Nanobody variants against a Pseudomonas TrfB repressor domain protein

The target is a TrfB transcriptional repressor protein domain-containing protein from Pseudomonas.

Target sequence, possibly a single domain: MIVDPDLPGLATKITQNYSNAQIAQLIRMISPVSPCALMAADEFERVMAVLAGQNRRRAFSDRSISAARLVLVMGASVSEAALETGLTRQVVHRLMARIRARLEDLPADWVKVEAWLPPAAAGDVLALAQSLRSAQSQ

Starting nanobody, numbered sequentially like the target: QVQLVESGGGLVQAGGSLRLSCAASRSISRIDDWGWYRQAPGKQRELVADIDSNRRTTYADSVKGRFTIARDNAKNTAYLQMNSLKPEDTAVYYCNALNLEGADGDLWGQGTQVTVSS

A model of the two together, with the target as the first chain:
Amino acid sequence: MIVDPDLPGLATKITQNYSNAQIAQLIRMISPVSPCALMAADEFERVMAVLAGQNRRRAFSDRSISAARLVLVMGASVSEAALETGLTRQVVHRLMARIRARLEDLPADWVKVEAWLPPAAAGDVLALAQSLRSAQSQ
Amino acid sequence: QVQLVESGGGLVQAGGSLRLSCAASRSISRIDDWGWYRQAPGKQRELVADIDSNRRTTYADSVKGRFTIARDNAKNTAYLQMNSLKPEDTAVYYCNALNLEGADGDLWGQGTQVTVSS
């Protein structure tokens, strides 16, 4: 394990130049696997596109999509997502509930799997999962 | 194309009152939340008040008890009653019409200046 002697200085610069919300966002973007994230970024974008394609009159607004991405992909709290998007906590909470209700139309026999994998194998598994989800939405 | 038009801003003495209005230029099928935001020079835009479709309200701590948001769904209009105004309330006030779902679901007005003199 190589310890970079400049890391403490970099950490100080980051905390001095970025808000806590920006720092949390950065950490989520660089984490290879986040326990706070609820879905992979490509899965989120596919799901939101499927929901929009199924009912154009119920597509989510850009600010709503941004808030949902912060919470579901980047692991932000509802309060952090609200602050970043200029929404209230109540609006973000209602948004999450509305997305959940629409996601419940996924097939009942699908299961969520969590596992530690080498990076290349993880990529293959995620690509397969995305392909299976795309075939399901036809 | 739907536009939001704010009115009711202006100059007022500290302790005074103003009522802001925001109207859509034409009918909008559904609005989940009306909101009022403000931005003072050199500061970030902040939420002042929000009202949802069930008329539940949220206020910034700095305006609670002094400001009241209301909506008139038949007229596609939102109001902000601003009482006991302070110089710290001086800002450009913006209205927002938010639909969580739907095309054109996040509309903003151009803003109206509110200036509270001491």
């Amino acid at each position: 394990m190589i310890v970079d002697p400049d890391l403490p200085g970099l950490a100080t610069k980051i905390t001095q130049n970025y808000s806590n919300a920006q720092i949390a966002q950065l950490i989520r973007m660089i984490s290879p696997v986040s326990p706070c994230a609820l879905m992979a970024a490509d899965e989120f974008e596919r799901v939101m596109a499927v929901l929009a394609g199924q009912n154009r009159r119920r597509a989510f607004s850009d600010r709503s999509i941004s808030a949902a991405r912060l919470v579901l992909v980047m692991g932000a709290s509802v309060s952090e997502a609200a602050l970043e998007t200029g929404l209230t906590r109540q609006v973000v909470h209602r948004l999450m509930a509305r997305i959940r209700a629409r996601l419940e139309d996924l097939p009942a026999d699908w299961v969520k799997v969590e596992a530690w994998l080498p990076p290349a194998a993880a990529g293959d598994v995620l690509a397969l999962a995305q392909s299976l989800r795309s075939a399901q939405s036809q | 194309q739907v536009q939001l038009v704010e009115s009711g801003g202006g100059l007022v003495q500290a302790g005074g009152s103003l009522r802001l209005s925001c109207a859509a230029s034409r009918s909008i099928s559904r609005i989940d939340d009306w909101g009022w935001y403000r931005q003072a020079p050199g500061k970030q835009r902040e939420l002042v008040a929000d009202i949802d479709s069930n008329r539940r309200t949220t206020y910034a701590d700095s305006v609670k008890g002094r400001f009241t948001i209301a909506r008139d769904n038949a007229k596609n209009t939102a109001y902000l009653q601003m009482n006991s105004l302070k110089p710290e309330d001086t800002a450009v006030y913006y209205c927002n019409a938010l639909n969580l779902e739907g095309a054109d679901g996040d509309l903003w007005g151009q803003g109206t200046q509110v200036t509270v003199s001491s």

All structures and outcomes here are computed predictions, and none has been checked by experiment.

After G102W in CDR3, the binder is predicted to hold the target about as tightly as the starting design does. Tryptophan keeps glycine's backbone hydrogen bond to target A59, and its ring finds no partner. Nearby, binder A103 gains a backbone bond to A59 and L100 meets target V91, while E101 stops resting against target R58. These shifts may cancel out. The starting design remains the current lead.

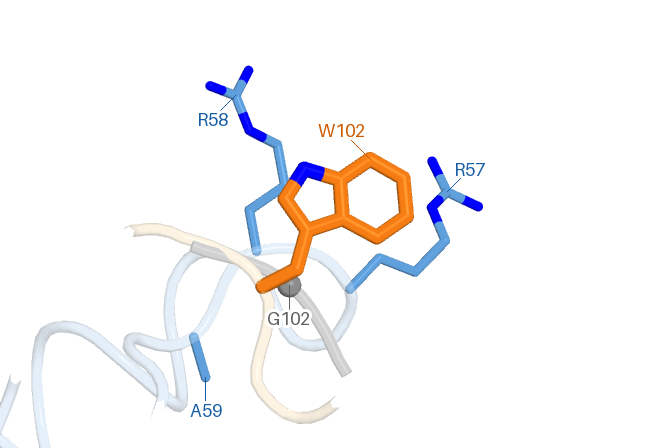
G102W near target R57, R58 and A59, with the old side chain in gray, the new one in orange and target residues in blue. Dashes in these pictures mark polar contacts in a single prediction; the text goes by what most predictions agree on, which may be fewer bonds.

When D33Y in CDR1, T58Y in CDR2 and G105N in CDR3 are modeled together, the complex is stabilized. Y33 trades a salt bridge with target R94 for a hydrogen bond and lies against target V91, a pairing suited to tyrosine's polar tip and nonpolar ring. Y58 keeps the contact with target T88. N105 hydrogen bonds to the target's A59 backbone and rests on S61, which glycine only grazed. Binder D52 also gains a hydrogen bond to target Q90, while D50 eases away from T88. No single mutation can take the credit, and all three enter the current lead.

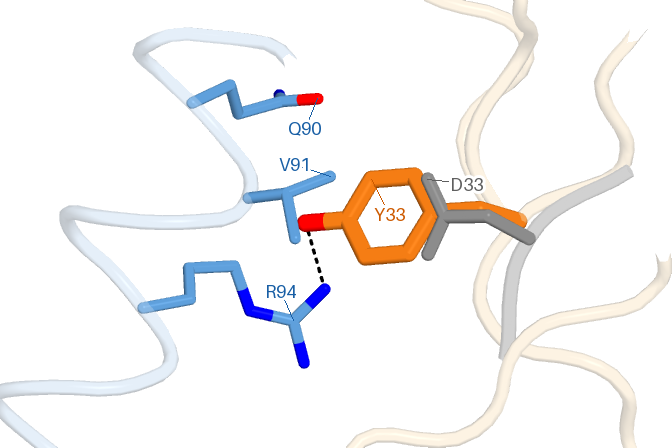
D33Y with target Q90, V91 and R94.

The binder bearing D52L in CDR2 is predicted to underperform the current lead by a wide margin. Aspartate accepts a hydrogen bond from target Q90, which leucine cannot do despite its similar shape. The variant cannot be placed reliably on the target, suggesting that this polar link helps position the binder. D52 stays.

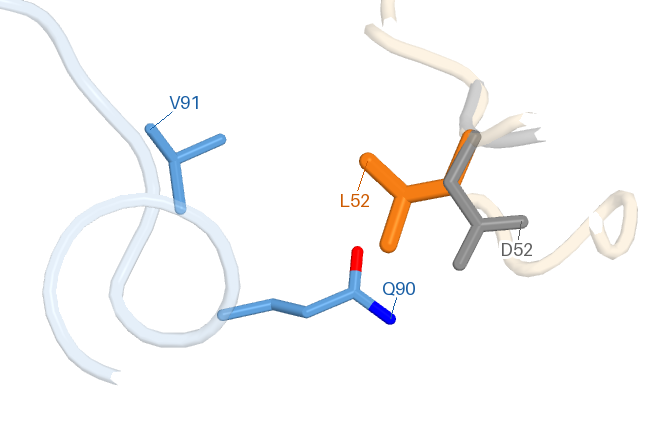
D52L, overlaid on the earlier design's pose, with target Q90 and V91.

If D50S in CDR2 goes ahead, the current lead is expected to be the better binder. Aspartate lightly brushes target T88 and V91, whereas serine brushes only T88, and the bond from binder D52 to target Q90 disappears. Serine may be too short to support this part of the interface. The mutation is dropped.

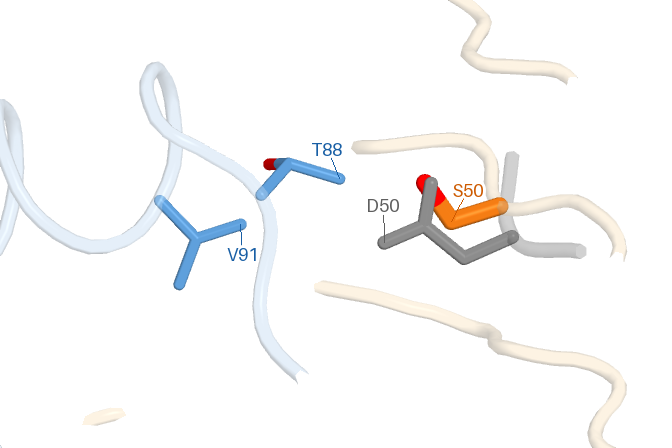
D50S with target T88 and V91.

With D50N at the same position, predicted binding is enhanced. Asparagine settles against target T88, turning a marginal contact into a firm one. It keeps aspartate's length without the charge, and a neutral amide is probably easier to bury beside the uncharged T88 and V91. This variant becomes the current lead.

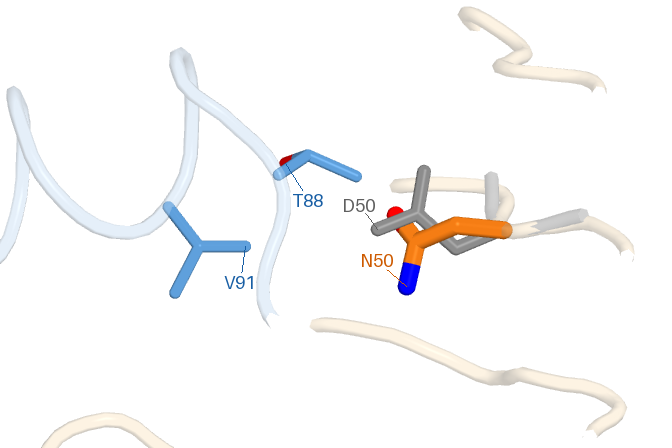
D50N with target T88 and V91.

After G102A in CDR3, the binder is predicted to grip the target more tightly than the current lead does. Glycine here makes backbone hydrogen bonds to target R57 and A59, and alanine retains only the one to A59, so the contacts do not explain the gain. Alanine allows fewer backbone conformations and might steady the loop. A102 is carried forward.

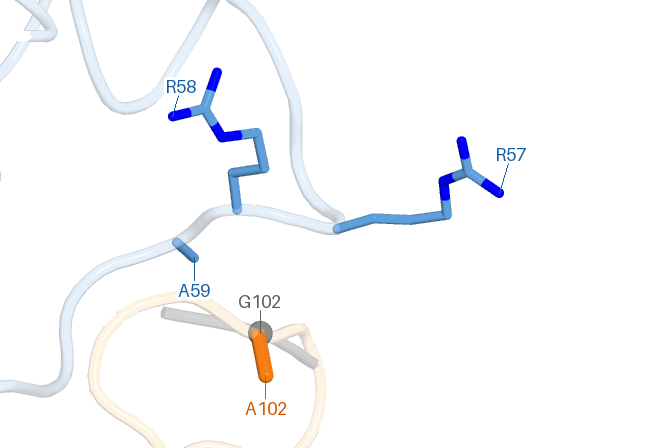
G102A with target R57, R58 and A59.

When L98Q in CDR3 is modeled, the complex is strongly destabilized. Leucine sits at the edge of contact with target S61, R63, L87 and V91, and with glutamine no dependable binding arrangement emerges. Light as those contacts are, leucine may fill a partly nonpolar space or support the loop in a way that a polar amide cannot. L98 stays.

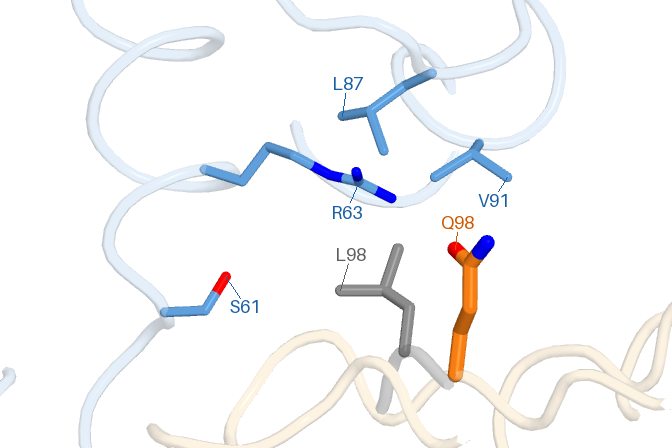
L98Q with target S61, R63, L87 and V91.

The binder bearing A102L in CDR3 is predicted to fall far short of the current lead. The backbone bond to target A59 gives way to glancing contacts with R57 and R58. Binder E101 loses its contact with target F60 and its salt bridge to R102, and D52 lets go of Q90. Bulk alone is an unlikely cause, since tryptophan was tolerated in the starting design while keeping the A59 bond. The disturbed loop seems more relevant. A102 is retained.

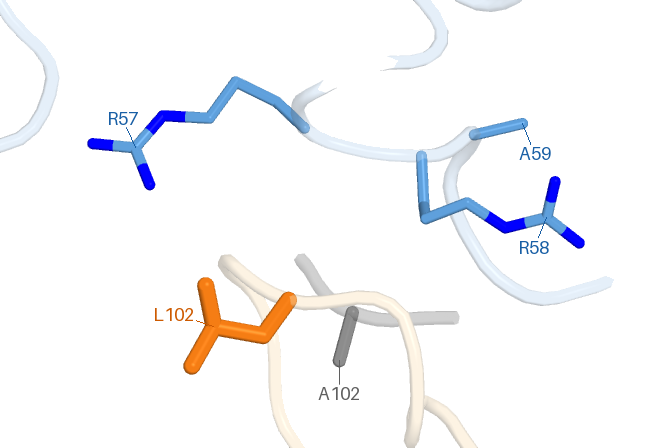
A102L with target R57, R58 and A59.

If Y58Q in CDR2 goes ahead, the current lead is expected to be much the stronger binder. Tyrosine simply leans on target T88, while glutamine hydrogen bonds to it and touches both T88 and Q90. Around it, however, binder Y37 loses its packing against target G86, N50 against T88, and D52 its bond to Q90. The local gain appears to cost the fit of the surrounding patch. Y58 stays.

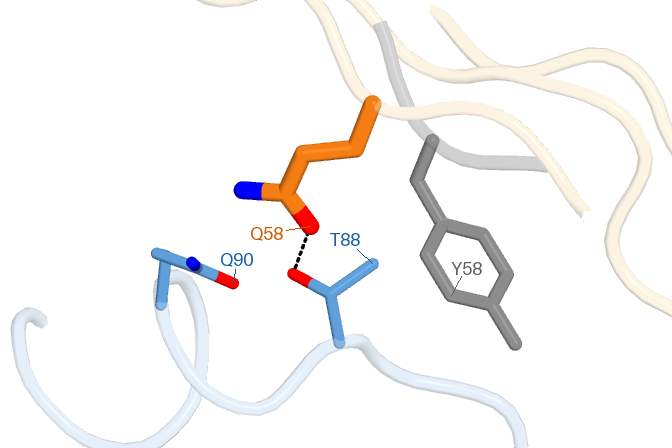
Y58Q with target T88 and Q90.

With N105E in CDR3, predicted binding is sharply diminished. Asparagine bonds to the target's A59 backbone and rests on S61, but glutamate finds no lasting partner. It is longer and cannot donate a hydrogen bond, which may explain the mismatch. Binder Y37, N50 and L100 lose packing against target G86, T88 and R94, respectively. Binder D32 gains a salt bridge to target R98, but R30 comes close to the like charges of target R58 and R98. The mutation is dropped.

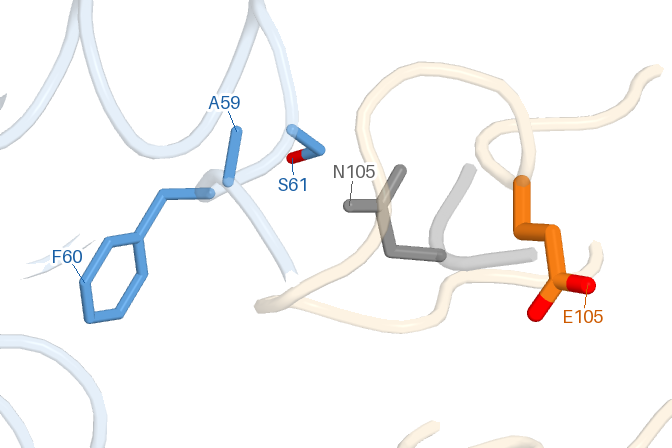
N105E with target A59, F60 and S61.

After R56N in CDR2 with N105L and D106L in CDR3, the binder is predicted to hold the target far more loosely than the current lead does. Binder R56 only skims target Q90. N105 bonds to the A59 backbone, and D106 rests on target S61 and forms a salt bridge with R63. Leucine side chains can supply neither polar link, a plausible reason that the model finds no trustworthy pose, though the individual effects cannot be separated. None is kept.

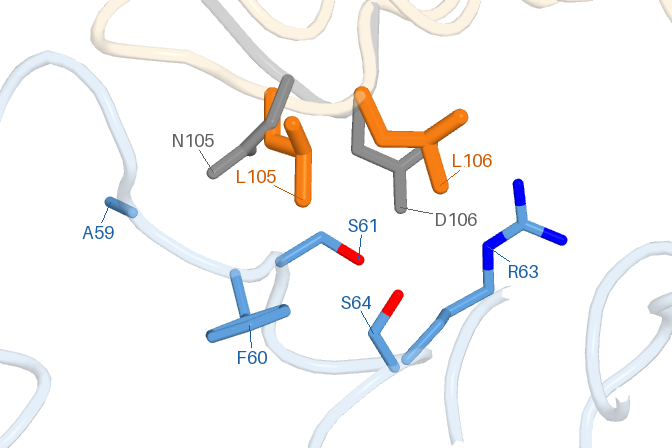
N105L and D106L, overlaid on the earlier design's pose, with target A59, F60, S61, R63 and S64.

When Y58R in CDR2 is modeled with L98I and N105L in CDR3, the complex is greatly destabilized and the binder shifts on the target. Binder R58 lies against target L83 instead of T88, I98 grazes only R63 and L87, and L105 has no consistent contact. Y33 moves to target G86, while Y37 loses its packing there, N50 leaves T88 and D52 releases Q90. Binder R30 also approaches the like-charged target R94. Any of the mutations could drive this rearrangement, and the current lead stands.

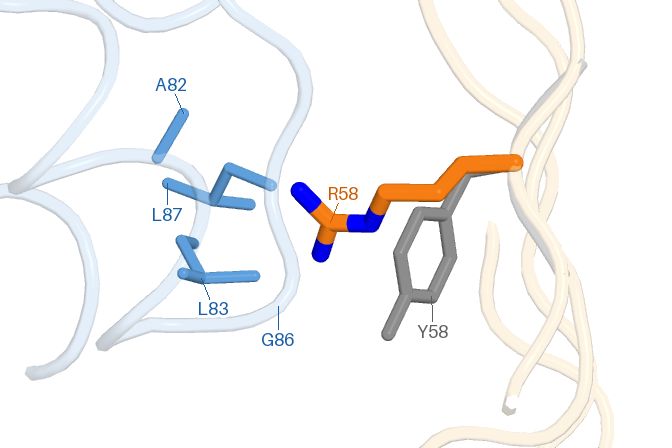
Y58R with target A82, L83, G86 and L87, the old binder overlaid on the new pose.

The binder bearing N50S in CDR2 with A102N and A103T in CDR3 is predicted to perform much worse than the current lead. N102 keeps the backbone bond to target A59 and adds one to R57, and T103 presses against R57, which alanine only brushed. S50, however, almost loses target T88, and the bond from binder D52 to Q90 is gone. This echoes D50S and makes serine a suspect, although the CDR3 mutations may contribute. All three are dropped.

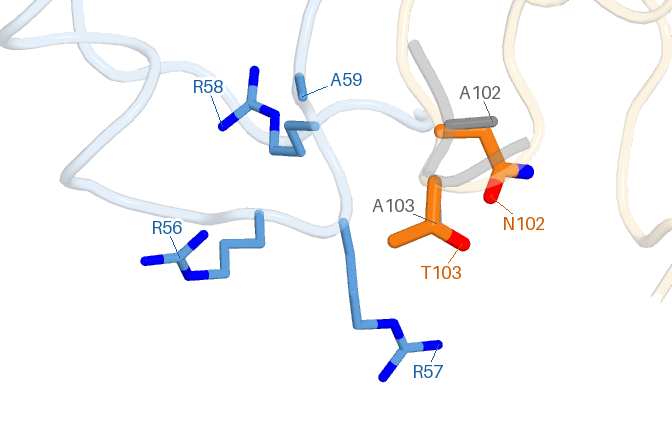
A102N and A103T with target R56, R57, R58 and A59.

If L100T in CDR3 goes ahead, the current lead is expected to bind far better. Leucine lies against R94 on a target helix, where arginine's long carbon chain offers a nonpolar surface. Threonine is shorter, more polar and branched near the backbone, so it may fit this spot poorly, and the variant's placement becomes uncertain. L100 stays.

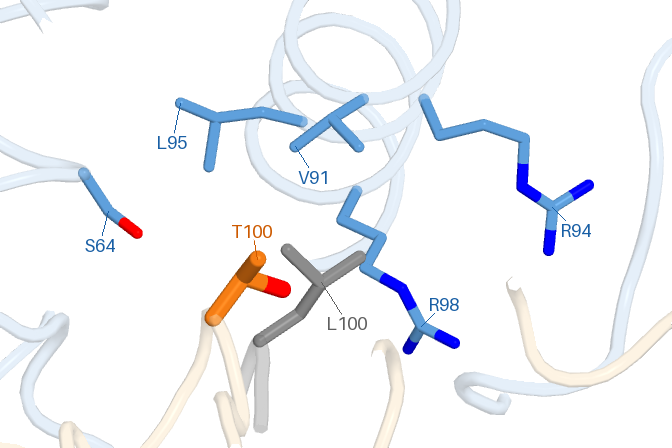
L100T with target S64, V91, R94, L95 and R98.

With N50K in CDR2 plus N96K and D106G in CDR3, predicted binding is severely diminished. In the current lead, N50 rests on target T88, while N96 hydrogen bonds to target R63 and D106 forms a salt bridge with it and touches S61. The variant has no credible pose. Adding lysines and removing an acid probably suits this arginine-rich surface badly, though no one mutation can be blamed. None is carried forward.

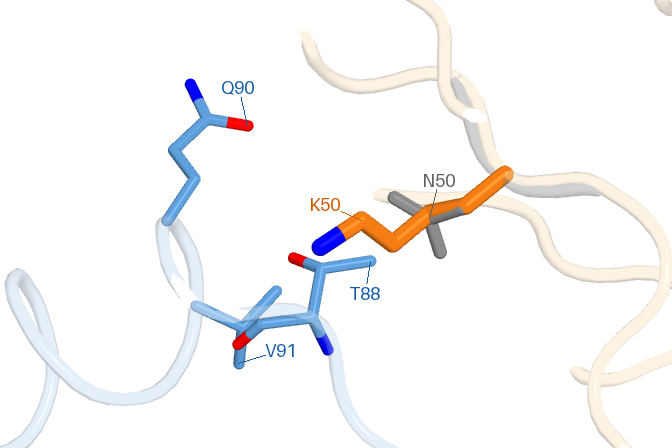
N50K, overlaid on the earlier design's pose, with target T88, Q90 and V91.

After L100F in CDR3, the binder is predicted to hold the target much more loosely than the current lead does. Phenylalanine extends leucine's contact with target R94 to F60, V91, L95 and R98, and binder A102 gains a backbone bond to R57. Yet N50 loses target T88 and D52 loses Q90. The larger ring may fit locally only by displacing CDR2. Together with L100T, this suggests a close shape requirement, and L100 is retained.

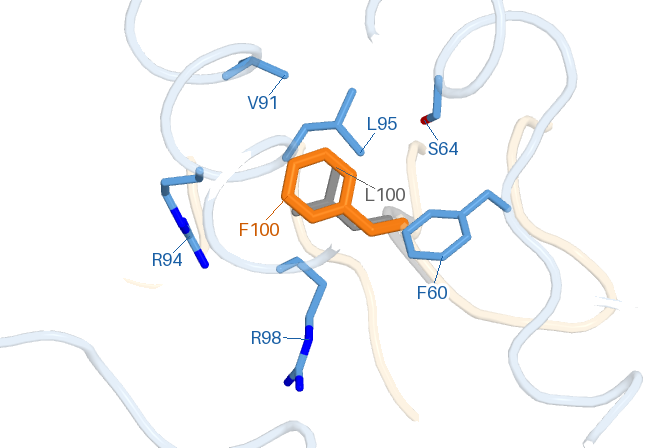
L100F with target F60, S64, V91, R94, L95 and R98.

The best design overall carries D33Y, D50N, T58Y, G102A and G105N. It has a confidently modeled interface and is predicted to bind far better than the starting nanobody.

Final sequence: QVQLVESGGGLVQAGGSLRLSCAASRSISRIDYWGWYRQAPGKQRELVANIDSNRRTYYADSVKGRFTIARDNAKNTAYLQMNSLKPEDTAVYYCNALNLEAADNDLWGQGTQVTVSS

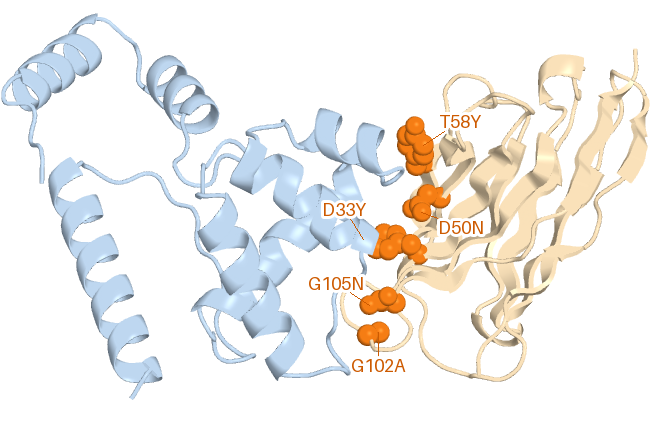
The final complex, with the target in pale blue, the binder in pale orange and side chains that differ from the start as orange spheres.

The predictions favor a binder that meets this target's arginines with acidic and polar groups. Binder E101 forms salt bridges with target R58, R98 and R102, while D106, N96, Y37 and W108 gather around target R63. Along the target's A59 to S61 loop, they favor alanine at binder position 102, with its backbone bond intact, and a hydrogen-bonding asparagine at 105. Leucine is preferred at 98 and 100, and tyrosine at 33 suits target V91 and R94, although it was never tested alone.

Around target G86, T88 and Q90, the predictions favor binder Y37, a neutral asparagine at 50, a hydrogen bond acceptor at 52 and tyrosine at 58. The D52 bond to Q90 disappears in many of the poorer variants, even when the mutation lies in CDR3. The predictions argue against serine at 50, leucine at 52 or 102, glutamine at 58 or 98, threonine or phenylalanine at 100, glutamate at 105, and probably added positive charge. Extra contacts at one position are not favored when they cost the fit around T88 and Q90.